Side-chain swaps in an antibody Fv against nucleoside 2-deoxyribosyltransferase

The target was nucleoside 2-deoxyribosyltransferase from Bacillota: MKVYIASKYIAHKKINNEIYQALKNNGIDAFLPETINNNATDKENMLLVSEKCFSEIEICDIILAVCPFGKSVSCEIGYAIALKKKYFPNKKIIALNIDFKEEAMLYPYIDISVNGISELISVLKSIV

The starting Fv, numbered sequentially along each chain, was: VH: EVQLVQSGAEVKKPGSSVKVSCKASGGKFIIAYFSWVRQAPGQGLEWMGVIKVIFGTTNYAQKFQGRVTITADESTSTAYMELSSLRSEDTAVYYCARSDNWVLAVSSWGQGTLVTVSS VL: NFMLTQPHSVSESPGKTVTISCTRSSGNIGVTGVQWYQQRPGSAPTTVIYESNKRPSGVPDRFSGSIDSSSNSASLTISGLKTEDEADYYCQSYNVFLKVVVFGGGTKLTVL

In silico complex, binder last:
Amino acid sequence: MKVYIASKYIAHKKINNEIYQALKNNGIDAFLPETINNNATDKENMLLVSEKCFSEIEICDIILAVCPFGKSVSCEIGYAIALKKKYFPNKKIIALNIDFKEEAMLYPYIDISVNGISELISVLKSIV
Amino acid sequence: EVQLVQSGAEVKKPGSSVKVSCKASGGKFIIAYFSWVRQAPGQGLEWMGVIKVIFGTTNYAQKFQGRVTITADESTSTAYMELSSLRSEDTAVYYCARSDNWVLAVSSWGQGTLVTVSS
Amino acid sequence: NFMLTQPHSVSESPGKTVTISCTRSSGNIGVTGVQWYQQRPGSAPTTVIYESNKRPSGVPDRFSGSIDSSSNSASLTISGLKTEDEADYYCQSYNVFLKVVVFGGGTKLTVL
């Protein structure tokens, strides 16, 4: 099982690290986008980040949307929805601390909602 | 442990075409990239092109643009490379190479297919 | 497009350490990183380093990779050299804008 952590880089830095450590401590492989090195030019660095993130979304079993989130995470979820519809019906989209219910392009596609890291870990263990 | 098994050696005449197959077993075929890399006798590795299986998109080295076609068939888990307008300089061992990331780091190599172009 | 330059040959005695360099002519080598492949005579290549410094399962820890940003180069280091390490070694990088792979010219390692 591999988890892609879709989260705001700066605003959620503390909780992202807590999530990553909790997953690691429970033997769950995870990708945290903020760990990508950004020493390239602005355009080259943007391509490095986006291509790596899209590649990781393609191979993951779980997309974890850490709420609240903005434009970049919305794009990552949209990509996962397309992959799930067309190629990988078993891919799961999990929302942590969901804070919306009126987003037609996102809300119907959340497979599981959890509150807090303890519930997240319990749910992930139940999926196998 | 992905295994890549390529089709057998071929002898071709100049001006003809060759199509080499690469059967993959293990791993998920749909998420893979397949590159084709050739090696002329006594020479280094030369990248020819790649296919991203999920989208069917290809990128080719400029040297081979217009002569090479790379395809993939998900139903048989097989990648193909076709090289047309063969010349004696195309005599080489042709390798298929699987990658699982966008920087095309090879995770599995095929055994190679010798293609000999002679009159 | 950039080039990757490797020495044509290197040699060293069994038990010693050798370093094979790979210099990228333009763009930042650290952005997409470098892969290293070993090819013994008559055999297909095998991957010994990926993502600049990672080893696939089954590759001995005496193989290591590094990046030096100041010289825009990568290095493959093999410690405790064994006779079975005698092979050709290729570095590989990726051009993110052209979406093409580049191989180095290869380095013949002789273990004397």
């Amino acid at each position: 099982m591999k988890v892609y952590i879709a989260s705001k880089y700066i605003a959620h830095k503390k909780i992202n690290n807590e999530i990553y450590q909790a997953l690691k401590n429970n033997g769950i492989d995870a990708f945290l986008p903020e760990t990508i090195n950004n020493n390239a030019t602005d355009k080259e660095n943007m391509l490095l980040v986006s291509e790596k993130c899209f590649s990781e979304i393609e191979i993951c079993d779980i997309i974890l949307a850490v709420c609240p989130f903005g434009k970049s995470v919305s794009c990552e979820i949209g990509y996962a929805i397309a992959l799930k519809k067309k190629y990988f019906p078993n891919k799961k989209i999990i929302a942590l601390n969901i804070d919306f219910k009126e987003e037609a392009m996102l809300y119907p596609y959340i497979d599981i909602s959890v509150n807090g890291i303890s519930e997240l870990i319990s749910v992930l263990k139940s999926i196998v | 442990e992905v295994q890549l098994v390529q089709s057998g050696a071929e002898v071709k005449k100049p001006g003809s075409s060759v199509k080499v197959s690469c059967k993959a077993s293990g791993g998920k075929f749909i998420i893979a990239y397949f590159s084709w890399v050739r090696q002329a006798p006594g020479q280094g590795l030369e990248w020819m092109g790649v296919i991203k299986v999920i989208f069917g998109t290809t990128n080719y080295a400029q040297k081979f643009q217009g002569r090479v076609t790379i395809t993939a068939d998900e139903s048989t888990s097989t990648a193909y490379m076709e090289l047309s307008s063969l010349r004696s300089e195309d005599t080489a061992v042709y390798y298929c190479a699987r990658s699982d990331n966008w920087v095309l780091a090879v995770s599995s190599w095929g055994q190679g297919t010798l293609v000999t172009v002679s009159s | 497009n950039f080039m990757l330059t490797q020495p044509h040959s290197v040699s060293e005695s069994p038990g010693k350490t050798v370093t094979i360099s790979c210099t990228r002519s333009s763009g930042n080598i650290g952005v997409t990183g470098v892969q290293w492949y070993q090819q013994r005579p008559g055999s297909a290549p095998t991957t010994v380093i990926y993502e600049s410094n990672k080893r696939p399962s089954g590759v001995p820890d005496r193989f290591s990779g590094s990046i030096d940003s100041s010289s825009n180069s990568a290095s493959l280091t093999i410690s405790g050299l064994k006779t079975e390490d005698e092979a050709d070694y290729y570095c590989q990088s990726y051009n993110v804008f052209l979406k093409v792979v580049v191989f180095g010219g290869g380095t013949k390692l002789t273990v004397l």

All structures and effects on binding described here were computed, not measured.

1. The first round put serine in place of light-chain Asn28, a CDR-L1 residue with no lasting contact with the target. Predicted affinity was essentially unchanged, and the starting Fv remained the working design. Serine made no lasting contact either, so exchanging these small polar side chains probably mattered little to the interface.

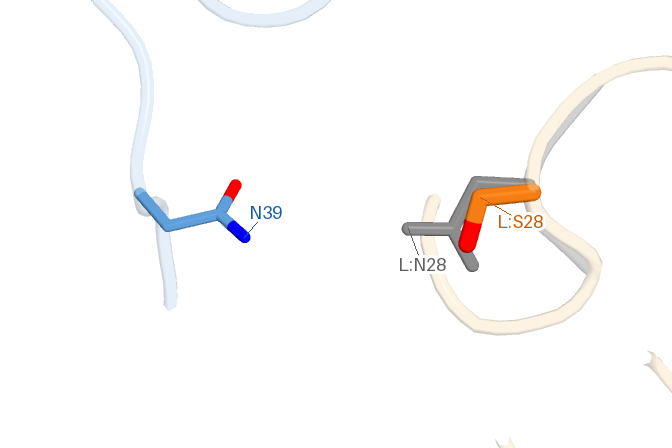
Serine (orange) in place of light-chain Asn28 (gray), with target Asn39 (blue). Here and below, any dashes link polar atoms that lie close in one sampled model; only those that persist from model to model count as bonds in the text.

2. Arginine was tried in place of heavy-chain Lys52, which formed a salt bridge from CDR-H2 to Glu58 on a target helix. The calculation disfavored the swap, and lysine stayed. The variant could not be placed reliably on the target. Since arginine kept the positive charge, charge alone appeared insufficient; its broad guanidinium group may have fitted less well than lysine's compact amine.

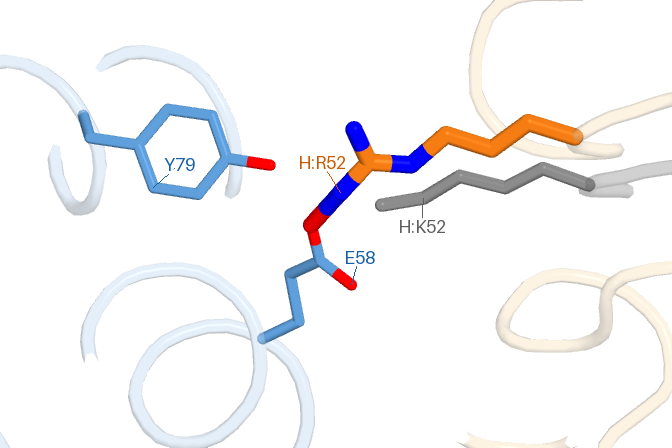
Arginine in place of heavy-chain Lys52, with target Glu58 and Tyr79.

3. In CDR-H1, glutamate went in place of heavy-chain Ile30, which rested against Phe88 in a target loop. Predicted affinity decreased, and the swap was dropped. No dependable model of the complex emerged, but a carboxylate, which is costly to remove from water, was probably a poor partner for a nonpolar ring.

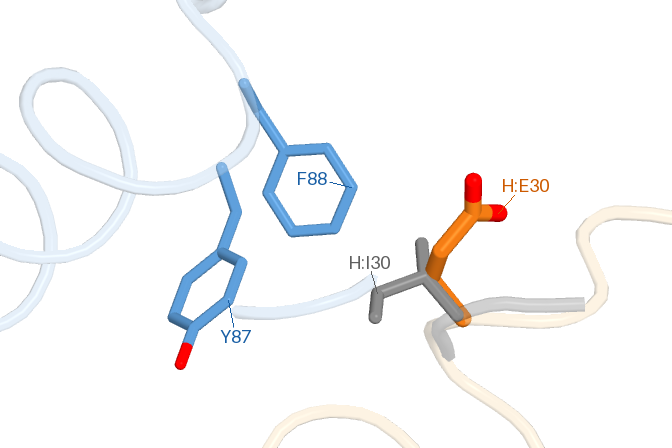
Glutamate in place of heavy-chain Ile30, with target Tyr87 and Phe88.

4. Next came glutamine in place of heavy-chain Ile54. This CDR-H2 residue lay against target Tyr87 and Phe88 and made a backbone hydrogen bond to that tyrosine. The variant was predicted to bind more weakly, so isoleucine was retained. The new contacts were uncertain, though a flexible polar amide may have covered the aromatic rings less well than a branched hydrocarbon.

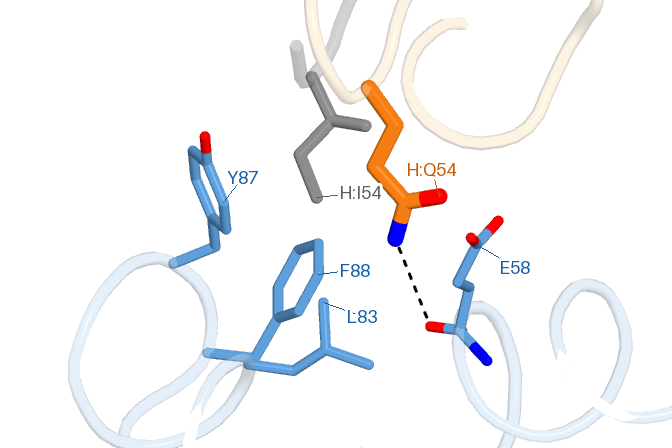
Glutamine in place of heavy-chain Ile54, with target Glu58, Leu83, Tyr87 and Phe88.

5. This round placed histidine in the position of heavy-chain Lys52, the salt-bridge partner of target Glu58. The swap was predicted to destabilize the complex and was set aside. The binding geometry was unresolved. Histidine, being shorter and mostly uncharged at neutral pH, probably could not sustain the ion pair.

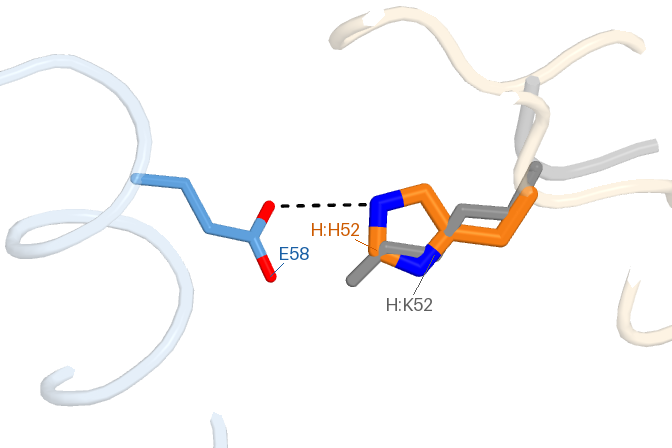
Histidine in place of heavy-chain Lys52, with target Glu58.

6. Asparagine in place of heavy-chain Lys52 again changed the residue paired with target Glu58. It was expected to reduce affinity, and the working design kept lysine. The model gave no trustworthy contacts. An amide could in principle donate a hydrogen bond to glutamate, but the loss of charge and reach likely outweighed that.

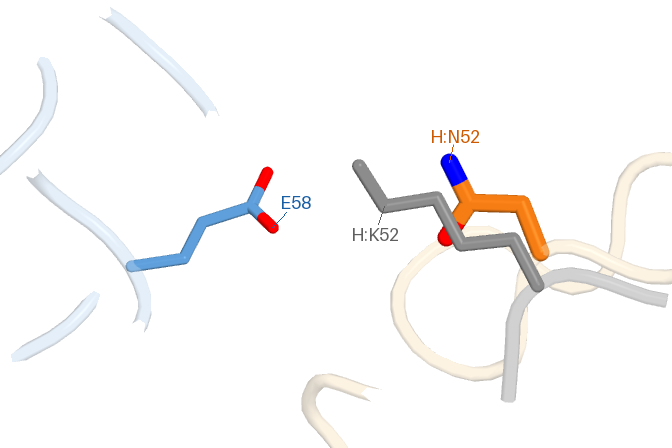
Asparagine in place of heavy-chain Lys52, with target Glu58.

7. In CDR-H3, lysine was put in place of heavy-chain Trp102, which lay across the target's helical residues Leu48, Glu51 and Lys52. Predicted affinity decreased, so tryptophan stayed. How the variant sat on the target was unclear. A long cationic side chain may have been repelled by the target's own Lys52, despite the neighboring glutamate.

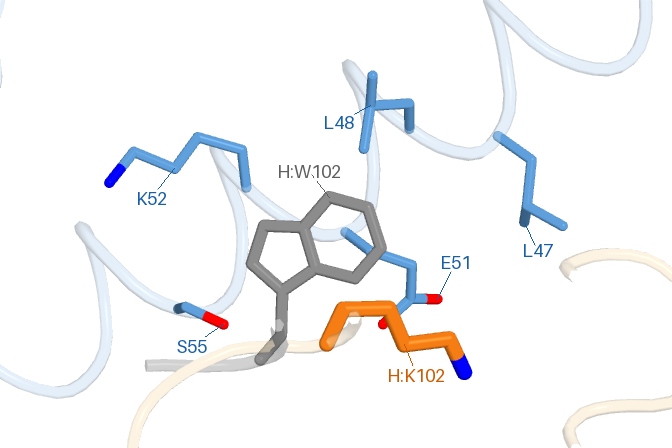
Lysine in place of heavy-chain Trp102, with target Leu47, Leu48, Glu51, Lys52 and Ser55.

8. Tyrosine was tested in place of heavy-chain Ile54, the residue against target Tyr87 and Phe88. This swap was disfavored by the calculation and discarded. No reliable arrangement was found, but the ring may have been too bulky. Together with the glutamine result, this suggested a preference for a compact aliphatic side chain.

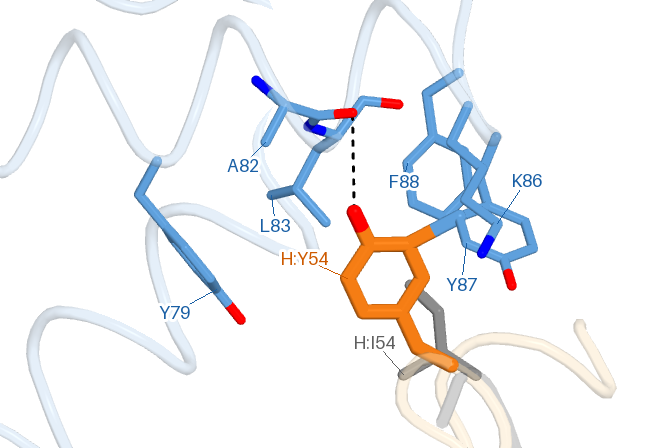
Tyrosine in place of heavy-chain Ile54, with target Tyr79, Ala82, Leu83, Lys86, Tyr87 and Phe88.

9. In CDR-L3, glutamate went in place of light-chain Val96, which touched target Glu44 and Leu47. The variant was predicted to bind more weakly, and valine remained. Although the new contacts could not be assigned, a negative charge was plausibly unwelcome beside both an acidic side chain and a nonpolar one.

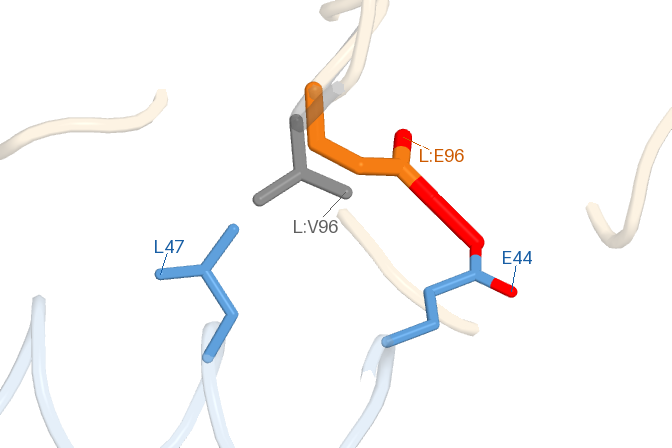
Glutamate in place of light-chain Val96, with target Glu44 and Leu47.

10. One position along, leucine was put in place of light-chain Phe97, which contacted Lys43, Glu44 and Leu47 on a target helix. Predicted affinity increased, and this variant became the working design. Leucine still met target Lys43 and Glu44 but no longer reached Leu47. The contacts alone did not explain the gain; perhaps a smaller aliphatic group settled more easily against the hydrocarbon stems of the charged residues.

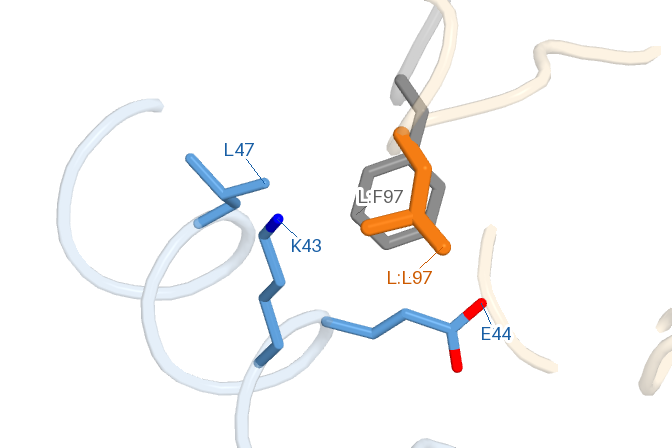
Leucine in place of light-chain Phe97, with target Lys43, Glu44 and Leu47.

11. Leucine was then tried in place of light-chain Asn28, which in the current working design leaned on target Asn39. The swap was neutral in the calculation and was not carried forward. Leucine touched the same target residue. As with serine earlier, the position seemed indifferent to the change, probably because it lay at the edge of the interface.

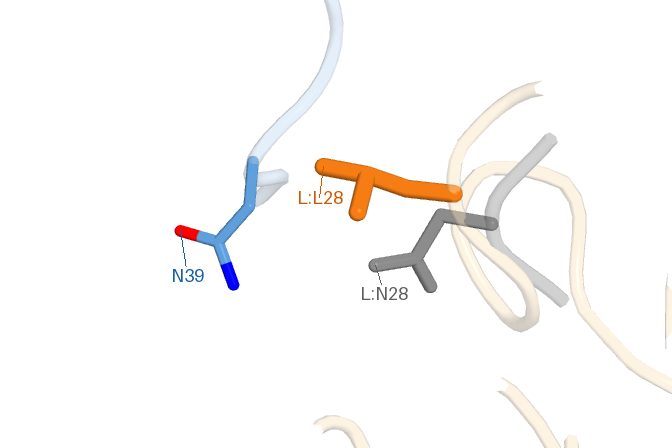
Leucine in place of light-chain Asn28, with target Asn39.

12. Serine went in place of heavy-chain Lys52, still salt-bridged to target Glu58. The swap was predicted to destabilize the complex greatly and was rejected. The bound structure was uncertain, but a short, neutral serine could hardly have replaced the ion pair. With arginine, histidine and asparagine also disfavored, the site appeared to need lysine's combination of charge, length and shape.

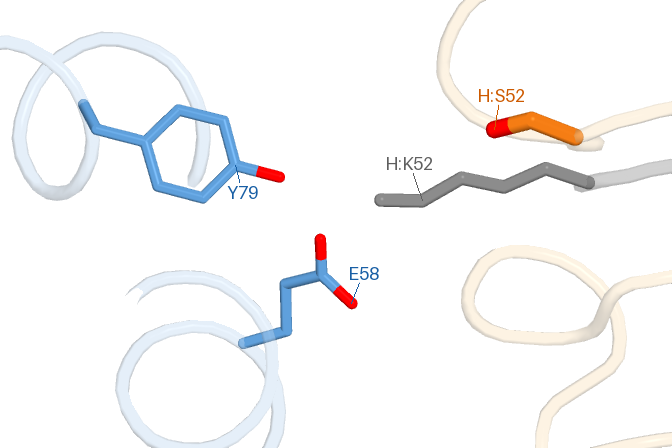
Serine in place of heavy-chain Lys52, with target Glu58 and Tyr79.

13. In CDR-H1, phenylalanine was put in place of heavy-chain Ile31, which at this stage contacted target Ile59. The variant was predicted to bind more tightly and became the working design. Phenylalanine touched both Ile59 and Phe88 of the target, suggesting that its ring spanned a hydrophobic patch between helix and loop. CDR-H2 contacts shifted too: heavy-chain Phe55 traded target Tyr79 for Glu58, and heavy-chain Ile54 lost its packing and backbone hydrogen bond with target Tyr87.

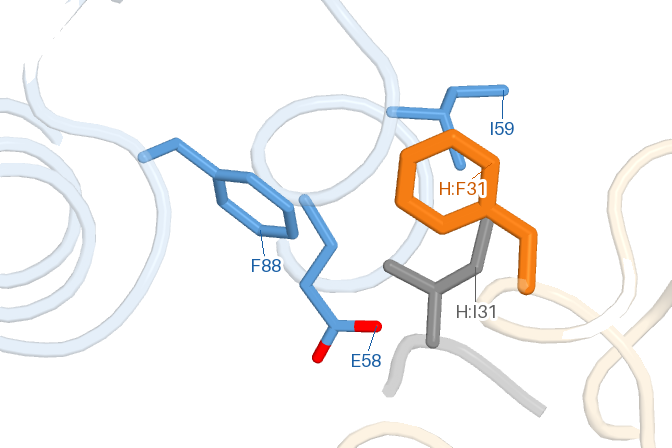
Phenylalanine in place of heavy-chain Ile31, with target Glu58, Ile59 and Phe88.

14. Threonine was tested in place of heavy-chain Trp102, which still covered target Leu48, Glu51 and Lys52. The swap was expected to enhance affinity and joined the working design. Threonine touched only target Glu51, while light-chain Val31 gained contact with target Asn45 and lost it with Leu48. These contacts offered no clear explanation. Given the earlier lysine result, the helix may have accommodated a small, uncharged residue better than a bulky ring or a long cation.

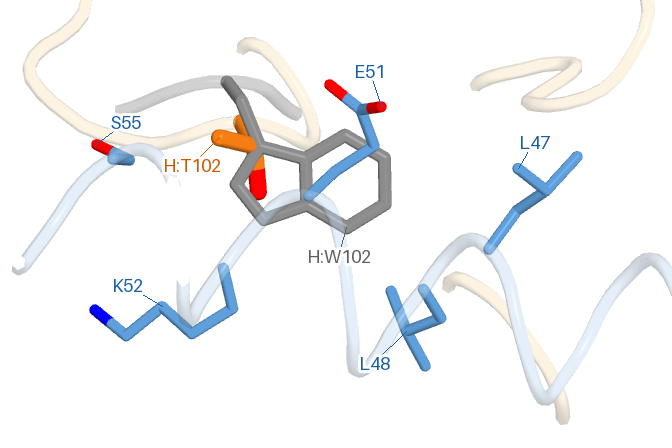
Threonine in place of heavy-chain Trp102, with target Leu47, Leu48, Glu51, Lys52 and Ser55.

15. Methionine went in place of heavy-chain Phe31, whose ring met target Ile59 and Phe88. Predicted affinity decreased sharply, so phenylalanine was kept. Methionine reached target Ile59 but not Phe88, and heavy-chain Ile54 lost a contact with target Glu58. Isoleucine had also missed target Phe88 just before it was replaced, so a rigid aromatic ring probably supplied something that hydrophobicity alone did not.

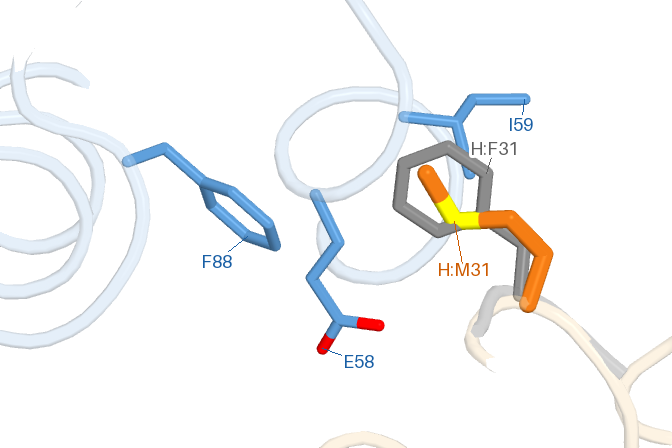
Methionine in place of heavy-chain Phe31, with target Glu58, Ile59 and Phe88.

16. Valine was tried in place of heavy-chain Tyr33, a CDR-H1 residue that only grazed target Ser55. The calculation disfavored the swap, and tyrosine stayed. Valine made no persistent target contact, although heavy-chain Asn101 gained packing and a hydrogen bond with target Ser55, and heavy-chain Thr102 reached target Lys52. Those added contacts did not account for the outcome; the tyrosine may have helped to support the neighboring loops.

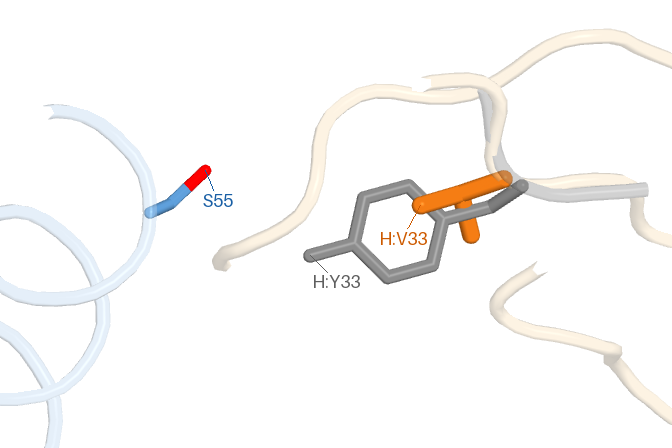
Valine in place of heavy-chain Tyr33, with target Ser55.

The best design overall came from round 14 and combined light-chain Leu97 with heavy-chain Phe31 and Thr102. It was predicted to bind far more tightly than the starting Fv, and its interface was modelled with confidence.

Its sequence was: VH: EVQLVQSGAEVKKPGSSVKVSCKASGGKFIFAYFSWVRQAPGQGLEWMGVIKVIFGTTNYAQKFQGRVTITADESTSTAYMELSSLRSEDTAVYYCARSDNTVLAVSSWGQGTLVTVSS VL: NFMLTQPHSVSESPGKTVTISCTRSSGNIGVTGVQWYQQRPGSAPTTVIYESNKRPSGVPDRFSGSIDSSSNSASLTISGLKTEDEADYYCQSYNVLLKVVVFGGGTKLTVL

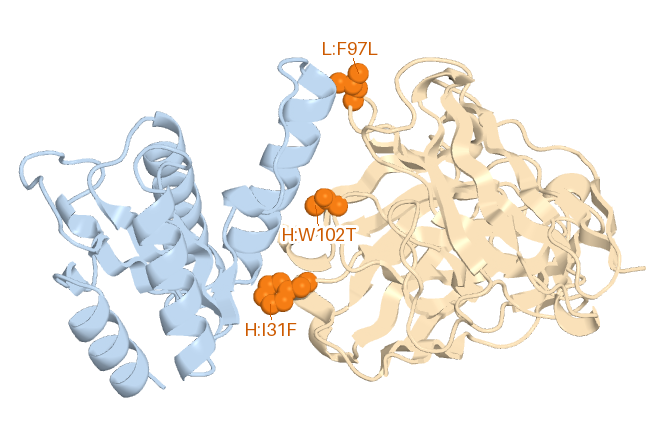
The whole final complex, with the target pale blue, the binder pale orange and the side chains that differ from the start as orange spheres.

On the heavy chain, the predictions favored lysine at position 52 for a salt bridge to target Glu58, and phenylalanine at position 31 across target Ile59 and Phe88. The largest predicted losses arose at these positions. Beside them, the compact aliphatic heavy-chain Ile54 met target Glu58 and Phe88, and heavy-chain Phe55, which was never varied, met target Glu58, Leu83 and Tyr87. The calculation also preferred a small, neutral threonine at heavy-chain position 102, against target Glu51, and favored keeping heavy-chain Ile30 and Tyr33.

On the light chain, the predictions favored modest aliphatic side chains, with Val96 against target Glu44 and Leu47, and Leu97 against target Lys43 and Glu44. Light-chain Arg24 formed a salt bridge with target Glu44, and light-chain Val31 touched target Glu44 and Asn45, though neither was tested. Light-chain position 28 tolerated both swaps.

The predictions argued against any of the tested substitutes for heavy-chain Lys52, and against negative charge at heavy-chain position 30 or light-chain position 96. Elsewhere on the heavy chain, they disfavored methionine at 31, valine at 33, glutamine or tyrosine at 54, and lysine at 102.